# A minibinder against ribosomal protein uL24

The binder covers a surface of strands and loops on large ribosomal subunit protein uL24 from Gluconobacter oxydans, where methionines and other nonpolar side chains lie among lysines and arginines. All structures and binding effects described here are predicted by computation, and none has been measured in a laboratory.

Target sequence: MAARIKKGDQVLVLSGKSRGVRGEVLAVMPKAEKAVVRGVAVAKRHTKPNRMGGEGGIIEREMPIHLSNLKLVDPKSGKPTRVGFRILEDGRKVRVAKATGEVIEG

Starting design, 77 residues: EPLPPAERARLRRRFRREYRRRKAAAEARGLGGVDDDDFDTLLNFYLENIGDPAEYAEYMDFILDDYFADILRRRRQ

Predicted complex (target, then binder):
């Protein structure tokens, strides 16, 4: 329903090769439950020369990682936190840090 | 530098065509979990960061293979 992790969030990687790394969320795919995080799960690929004069090279791009491997870093405290939700008096649904009850802006 | 808008649109259409082919093949095998909006989000991320058409030509199959790999893996468990 409401997204726990959004584009622009700072997150901590909980598992895998990038465990312990923090990075900014660059894109979110809610149905696949995946996100692209800056500097996380970077793959290298060799590009082939094309027939029209392009040259091959090495490119590096972040690959999607499953949301279960990520934890939000609360921008106010700088600490990883679980995310809850609160409905404001005007009907908006906002994220809150479960440990503090404080609103996570964004 | 970003690709010119017309060239980006051409690459987007080619990418989406290949995506649909692979999606149809996966669905024919009874595999679900592929969402068009999620794919468009990933496609936009990559197109905004590719400045060389040659990179796109080599990257398309890699991106699509990676995107669909998780779906195939789940069926083998």
């Amino acid at each position: 329903m409401a997204a726990r992790i959004k584009k622009g969030d700072q997150v901590l990687v909980l598992s895998g090769k990038s465990r312990g790394v923090r990075g900014e969320v660059l894109a979110v795919m809610p149905k696949a439950e995946k996100a692209v995080v800056r500097g996380v799960a970077v793959a290298k690929r060799h590009t082939k020369p094309n027939r029209m004069g392009g040259e091959g090279g090495i490119i590096e791009r972040e690959m999607p990682i499953h949301l279960s491997n990520l934890k939000l870093v609360d921008p106010k405290s700088g600490k990883p936190t679980r995310v809850g939700f609160r409905i404001l008096e005007d009907g908006r649904k906002v994220r809150v840090a479960k440990a503090t009850g404080e609103v996570i802006e964004g | 530098e970003p690709l010119p808008p017309a060239e980006r649109a051409r690459l987007r259409r080619r990418f989406r065509r290949e995506y649909r082919r692979r999606k149809a093949a996966a669905e024919a095998r009874g595999l679900g979990g592929v969402d068009d909006d999620d794919f468009d989000t990933l496609l936009n991320f990559y197109l905004e960061n590719i400045g060389d058409p040659a990179e796109y030509a080599e990257y398309m199959d890699f991106i699509l293979d990676d995107y669909f790999a998780d779906i195939l893996r789940r069926r083998r468990q």

In the starting design, binder helix 2 lies against target Leu26, Met29, Lys31, Val36, Arg61 and Pro64. Helix 3 reaches target residues including Ala43, Arg45, Ile59 and Met63. Below, target residues are labelled as such, and all others belong to the binder. Each mutant is compared with the reference, the best design up to that point.

1. Asn49Trp, Phe62Glu and Arg74His together rank about level with the starting design, which remains the reference. There, the backbone of Asn49 hydrogen-bonds to target Arg61, Phe62 rests against target Ala43, Arg45 and Met63, and Arg74 in helix 4 only grazes the surface. The mutant cannot be placed reliably on the target, so contacts do not explain why such different side chains leave the ranking unchanged.

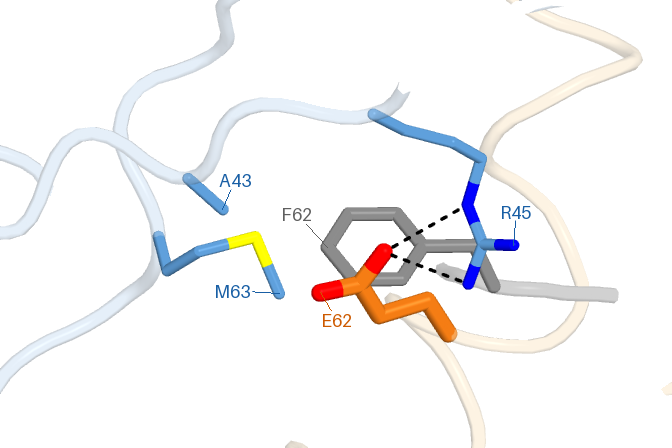
Phe62Glu beside target Ala43, Arg45 and Met63, with the old side chain in gray, the new one in orange and target residues in blue. Each close-up shows one of several predicted models, with close polar atoms joined by dashes; a bond that most other predictions lack is treated as absent in the text.

2. The combination of Asp35Arg, Tyr59Trp and Phe62Trp is expected to hurt. In the reference, loop residue Asp35 meets target Lys31, while Tyr59 and Phe62 in helix 3 both touch target Arg45. The new pose is uncertain. A positive charge beside a lysine may be unfavorable, and two larger rings may crowd each other, but these effects cannot be separated.

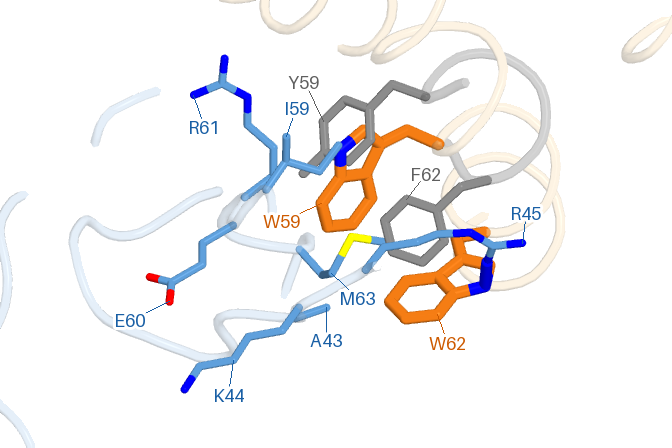
Tyr59Trp and Phe62Trp with target Ala43, Arg45, Ile59, Arg61 and Met63.

3. With Asp38Val, Asn49Trp and Phe62Glu, the binder comes out behind in the prediction. Asp38 in helix 2 lies against target Met29 and Lys31 and hydrogen-bonds to the backbone of target Lys31 and Ala32. No dependable pose emerges for the mutant. The other two replacements also occur in the neutral first mutant, so suspicion falls on the valine.

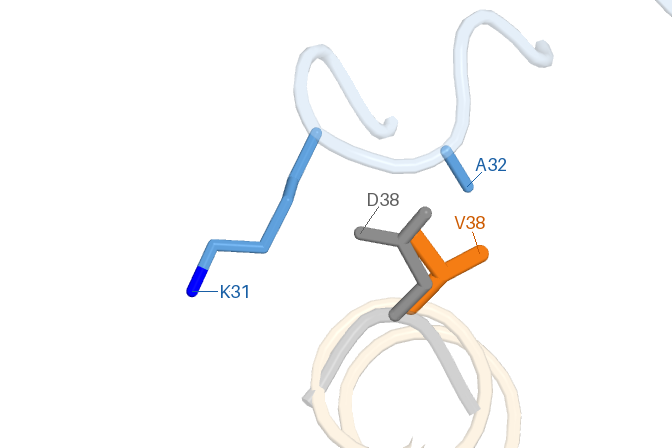
Asp38Val near target Lys31 and Ala32, with the old binder laid onto the new pose.

4. Asp38Val alone ranks worse than the reference, so this replacement carries a cost of its own. Where the valine settles is unclear, but its side chain cannot form hydrogen bonds. The likely loss is the aspartate's hold on the backbone of the target loop.

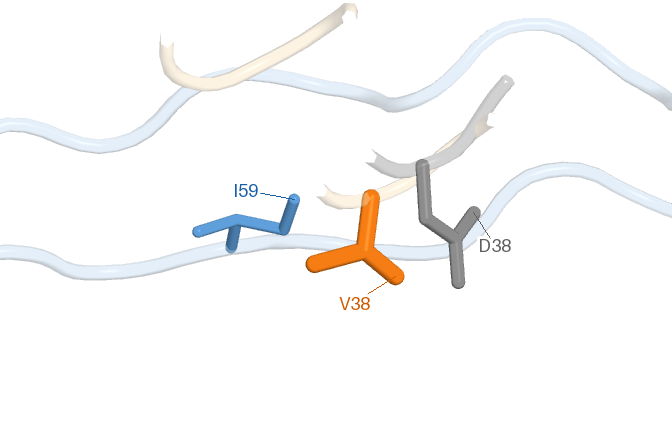
Asp38Val and target Ile59, with the old binder superimposed on the new pose.

5. A mutant carrying Asp38Val, Glu58Trp and Arg74Gln falls behind in the prediction. Glu58 in helix 3 originally touches target Thr47 and Lys48, and Arg74 is peripheral; the new contacts cannot be assigned with confidence. Since Asp38Val is unfavorable by itself, the result says little about the other two replacements.

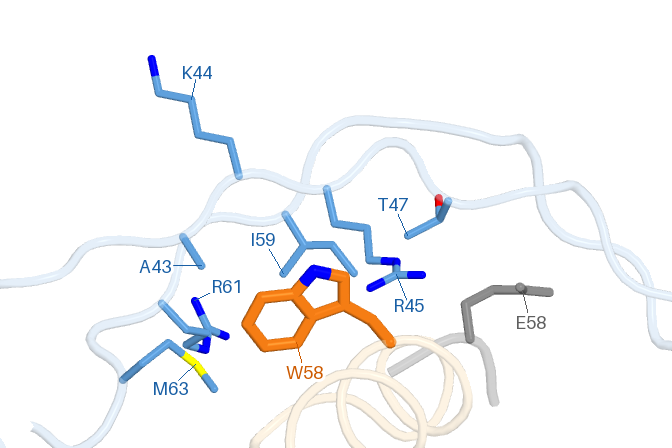
Glu58Trp with target Ala43, Lys44, Arg45, Thr47, Ile59 and Arg61.

6. Asp66Thr is expected to hurt. The aspartate sits in helix 3 against target Met63, whereas the threonine mutant has no well-defined placement. Threonine branches close to the backbone and tends to suit helices poorly, which is one possible reason for the decline.

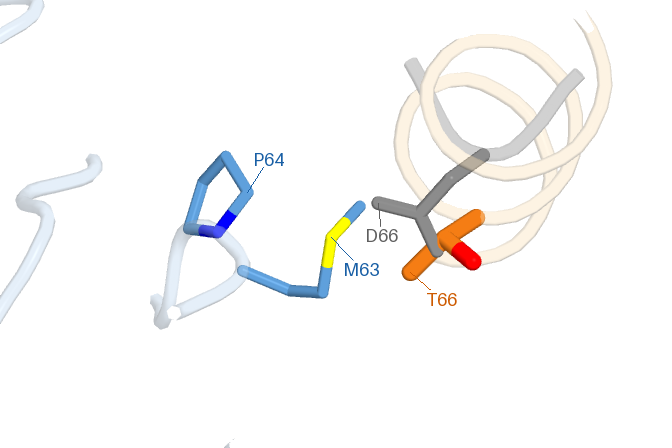
Asp66Thr beside target Met63 and Pro64.

7. Pairing Ala54Asp with Glu58Asp gives a design that ranks worse. In the reference, Ala54 brushes target Asn50 and Glu58 reaches target Thr47 and Lys48. The mutant's pose is too doubtful to interpret. Aspartate favors helices less than either original residue, so helix 3 may be less stable.

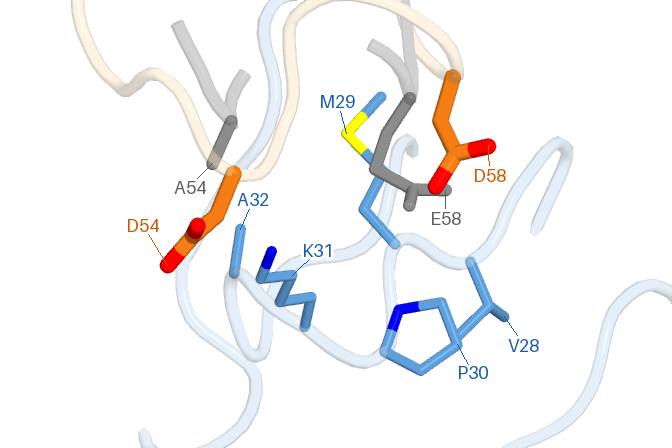
Ala54Asp and Glu58Asp with target Val28 through Ala32, the old binder overlaid on the new pose.

8. Asp66Gln comes out slightly ahead in the prediction and becomes the reference. Glutamine keeps the contact with target Met63, while Tyr59 loses its contact with target Arg45, so the contacts offer no clear reason for the small gain. Removing the charge is unlikely to be the whole explanation, because threonine removes it too. Glutamine's longer reach and greater ease in a helix may matter.

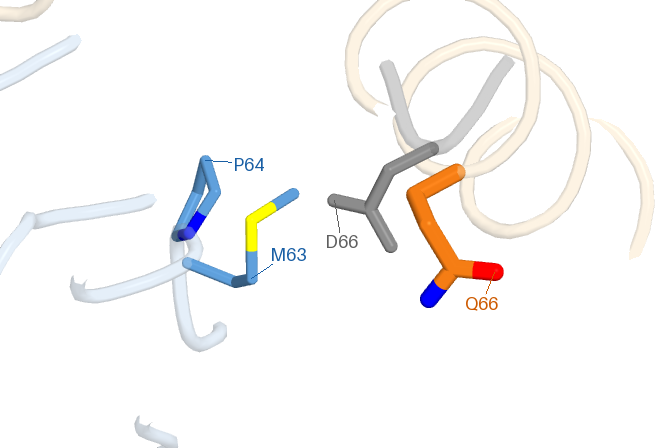
Asp66Gln beside target Met63 and Pro64.

9. Arg14Ala, Asn49Arg and Phe62Leu are together expected to help, and all three are carried forward. Position 14 in helix 1 makes no lasting target contact before or after. Arg49 keeps the hydrogen bond to target Arg61, which uses the binder's backbone, but not the packing Asn49 has there. Leu62 retains target Met63 and gives up target Ala43 and Arg45. Meanwhile, Glu58 and Tyr59 settle against target Arg45, and Tyr59 gains a hydrogen bond to the backbone of target Ile59. The smaller leucine may make room for its neighbors, though no single replacement can be credited.

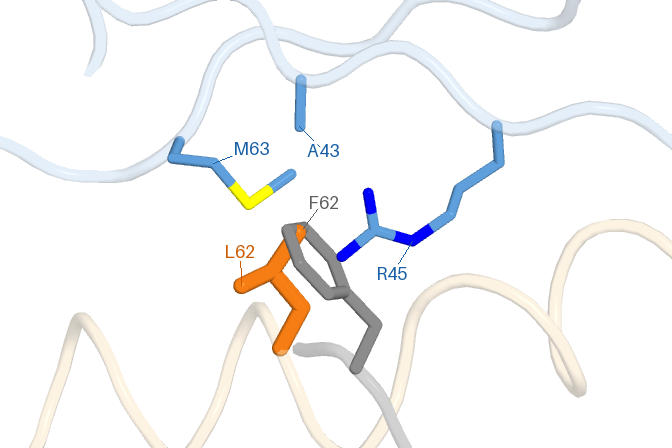
Phe62Leu with target Ala43, Arg45 and Met63.

10. Adding Ala54Asp, Glu58Asp and Ile63Val makes the design rank far worse. All three lie in helix 3, where the reference has Glu58 against target Arg45, Ile63 against target Met63, and Ala54 without a steady partner. The mutant finds no convincing pose. Shortening two contacting side chains may loosen the fit, and the aspartate pair is also unfavorable in mutant 7.

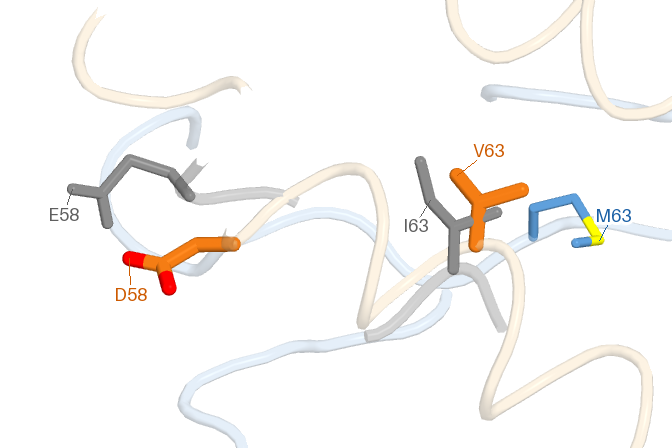
Ile63Val and Glu58Asp with target Met63, the old binder laid onto the new pose.

11. Phe15Ile, Glu58Asp and Tyr59Met leave the binder far behind in the prediction. Phe15 in helix 1 has no regular target contact. Tyr59, however, lies among target Ala43, Arg45, Ile59, Arg61 and Met63 and hydrogen-bonds to the backbone of target Ala43 and Ile59. Methionine has neither the ring nor the hydroxyl, making it a plausible cause, although the pose is unresolved and the other replacements may contribute.

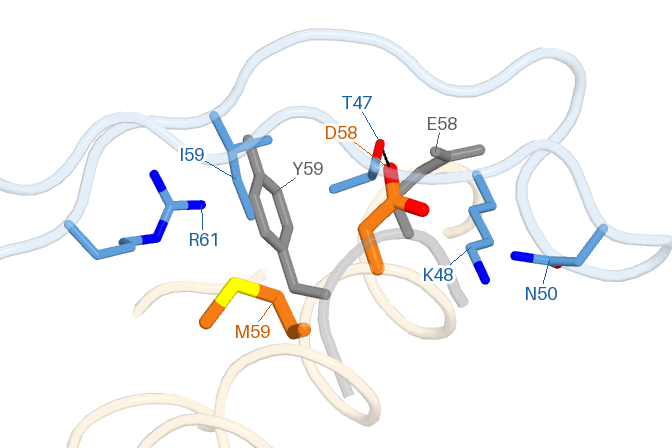
Tyr59Met and Glu58Asp with target Thr47, Lys48, Asn50, Ile59 and Arg61, the old binder overlaid on the new pose.

12. The mutant with Glu58Trp and Leu62Ile ranks better and takes over as the reference. Where Glu58 touches only target Arg45, Trp58 spreads across target Ala43, Lys44, Arg45, Ile59 and Arg61. Its broad ring probably suits the nonpolar residues and the long carbon stems of the basic ones. Ile62 keeps target Met63 and adds target Pro64.

The pose also shifts, bringing helix 1 to target Met52: Leu11 and Ala14 rest against it, and Arg10 hydrogen-bonds to its backbone. In exchange, Phe45 leaves target Ala27, and Tyr59 loses its contact with target Arg45 and its bond to target Ala43. The gain belongs to the two replacements jointly.

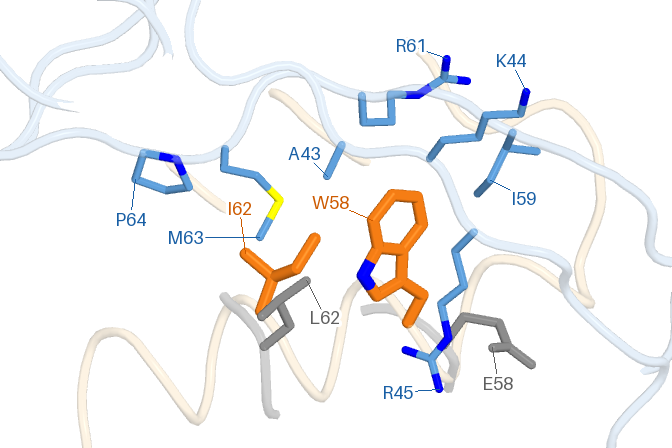
Glu58Trp and Leu62Ile with target Ala43, Lys44, Arg45, Ile59, Arg61, Met63 and Pro64.

13. Ala57Leu with Ile62Leu is expected to hurt greatly. Leu57 in helix 3 makes fuller contact with target Asn50 than alanine does, but Leu62 holds only target Met63, losing target Pro64, and helix 1 lets go of target Met52. Gln66 gains target Met63, and Asp70 forms a salt bridge with target Lys34. These additions apparently count for less than what is lost.

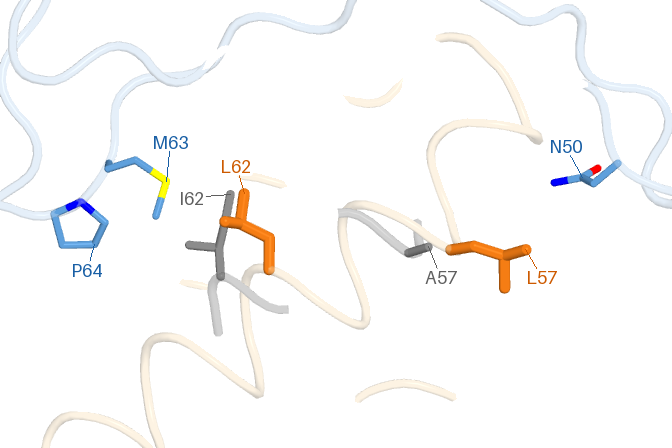
Ile62Leu and Ala57Leu with target Asn50, Met63 and Pro64.

14. With Asp38Ile and Tyr56Ile, the design ranks far worse. In the reference, Asp38 bonds to the backbone of target Lys31 and Ala32, and Tyr56 in helix 3 leans on target Met52. Neither isoleucine can be located reliably. Losing the aspartate's hydrogen bonds would fit the result for Asp38Val, while removing the tyrosine ring may add to the cost.

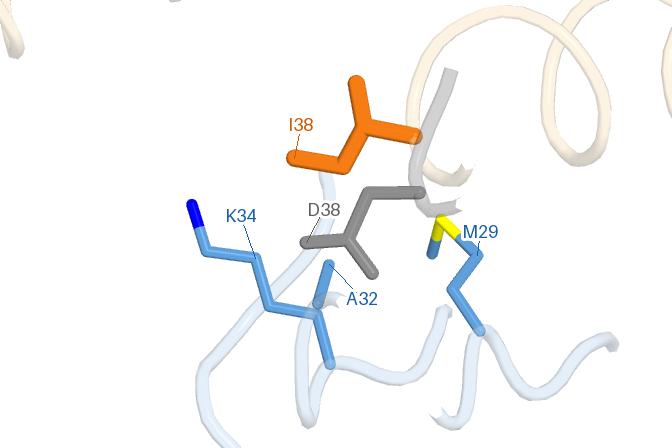
Asp38Ile with target Met29, Ala32 and Lys34, the old binder superimposed on the new pose.

15. The prediction puts Leu42Phe plus Trp58Glu far behind the reference. Leu42 in helix 2 fits against target Met29 and Pro64, where phenylalanine may be too bulky. Returning to glutamate at 58 presumably gives up much of the tryptophan's coverage of the target strands. The mutant has no trustworthy pose in which to check either idea.

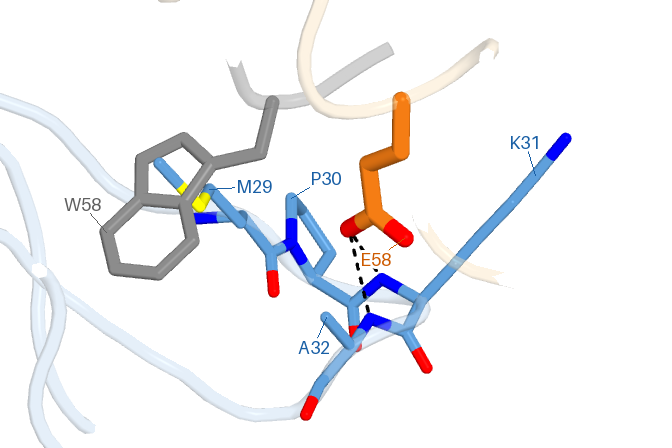
Trp58Glu with target Met29 through Ala32, the old binder laid onto the new pose.

16. Asp38Trp, Ile62Trp and Gln66Tyr are expected to hurt by a wide margin. They put large aromatic rings in place of Asp38 at the target loop, Ile62 on target Met63 and Pro64, and Gln66, which now touches target Pro64 and hydrogen-bonds to target Lys34. The resulting arrangement is uncertain, but crowding and lost hydrogen bonds are both plausible.

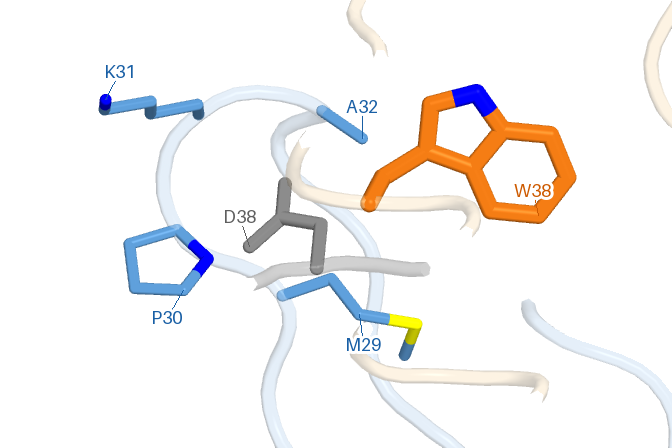
Asp38Trp beside target Met29, Pro30, Lys31 and Ala32.

17. Trp58Asp and Tyr59Met together rank far worse. In the reference, both rings cover target Ile59 and Arg61, and Tyr59 also hydrogen-bonds to that arginine. The mutant's contacts remain undetermined. Removing both rings probably strips helix 3 of much of its contact surface, in keeping with mutants 11 and 15, each of which lacks one of the rings its reference has.

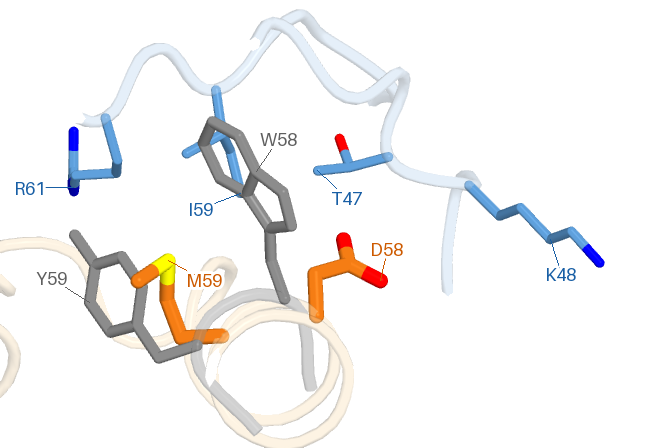
Trp58Asp and Tyr59Met with target Thr47, Lys48, Ile59 and Arg61, the old binder overlaid on the new pose.

18. Ile62Met on its own comes out far behind in the prediction. Methionine keeps target Met63 but trades target Pro64 for target Ala43, and helix 1 again loses target Met52. New contacts of Phe45 with target Ala27, Gln66 with target Met63 and Tyr67 with target Lys34 do not compensate. Read alongside mutant 13, this suggests that nonpolar character is not enough at 62, and that isoleucine's shape supports the pose that engages helix 1.

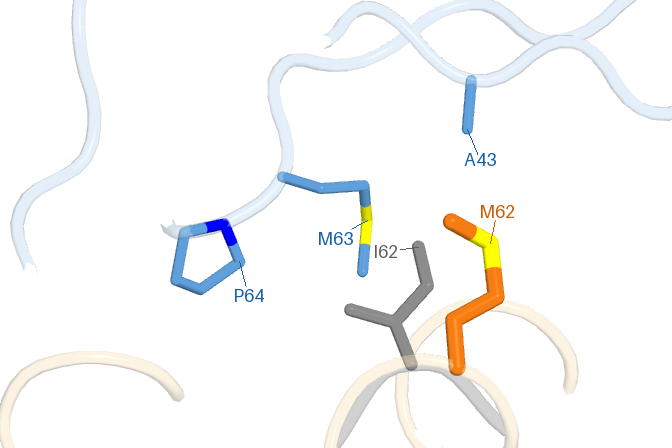
Ile62Met with target Ala43, Met63 and Pro64.

The best design overall is mutant 12, which differs from the start by Arg14Ala, Asn49Arg, Glu58Trp, Phe62Ile and Asp66Gln. It ranks far better than the starting design, and its interface is predicted with moderate confidence.

Final design: EPLPPAERARLRRAFRREYRRRKAAAEARGLGGVDDDDFDTLLNFYLERIGDPAEYAWYMDIILDQYFADILRRRRQ

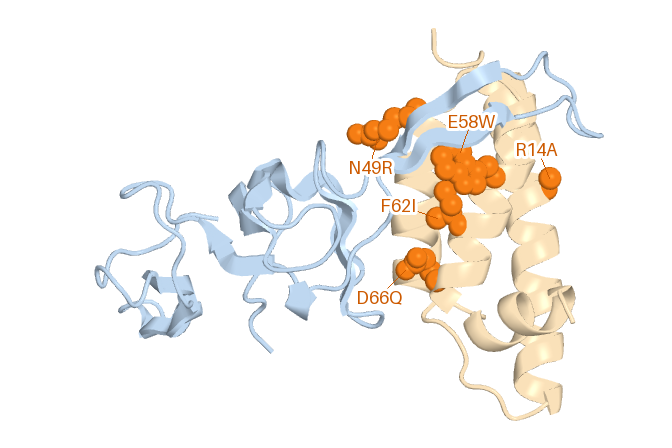
The final complex, with the target in pale blue, the binder in pale orange and side chains that differ from the start as orange spheres.

Against this target, the predictions favor an aromatic pair on helix 3, Trp58 and Tyr59, over the strands around target Ile59 and Arg61. They favor isoleucine at 62 against target Met63 and Pro64 and, more mildly, glutamine at 66 near target Lys34. On helix 2 they favor aspartate at 38, a short hydrogen-bond acceptor for the backbone of target Lys31 and Ala32.

Other preferences rest mainly on the final model. Nonpolar Leu42 covers target Met29 and Pro64, Phe45 covers target Leu26 and Val36, Tyr46 bonds to the backbone of target Glu62, and acidic Asp61 pairs with target Arg45. Helix 1 and binder residues 52 to 54 and 56 hold the target loop around Met52.

The predictions disfavor valine at 38, methionine at 62 and threonine at 66, each tested alone. On the weaker evidence of combined replacements, they also argue against other nonpolar residues at 38, aspartate at 54 or 58, replacing Tyr59, and tryptophan at 62.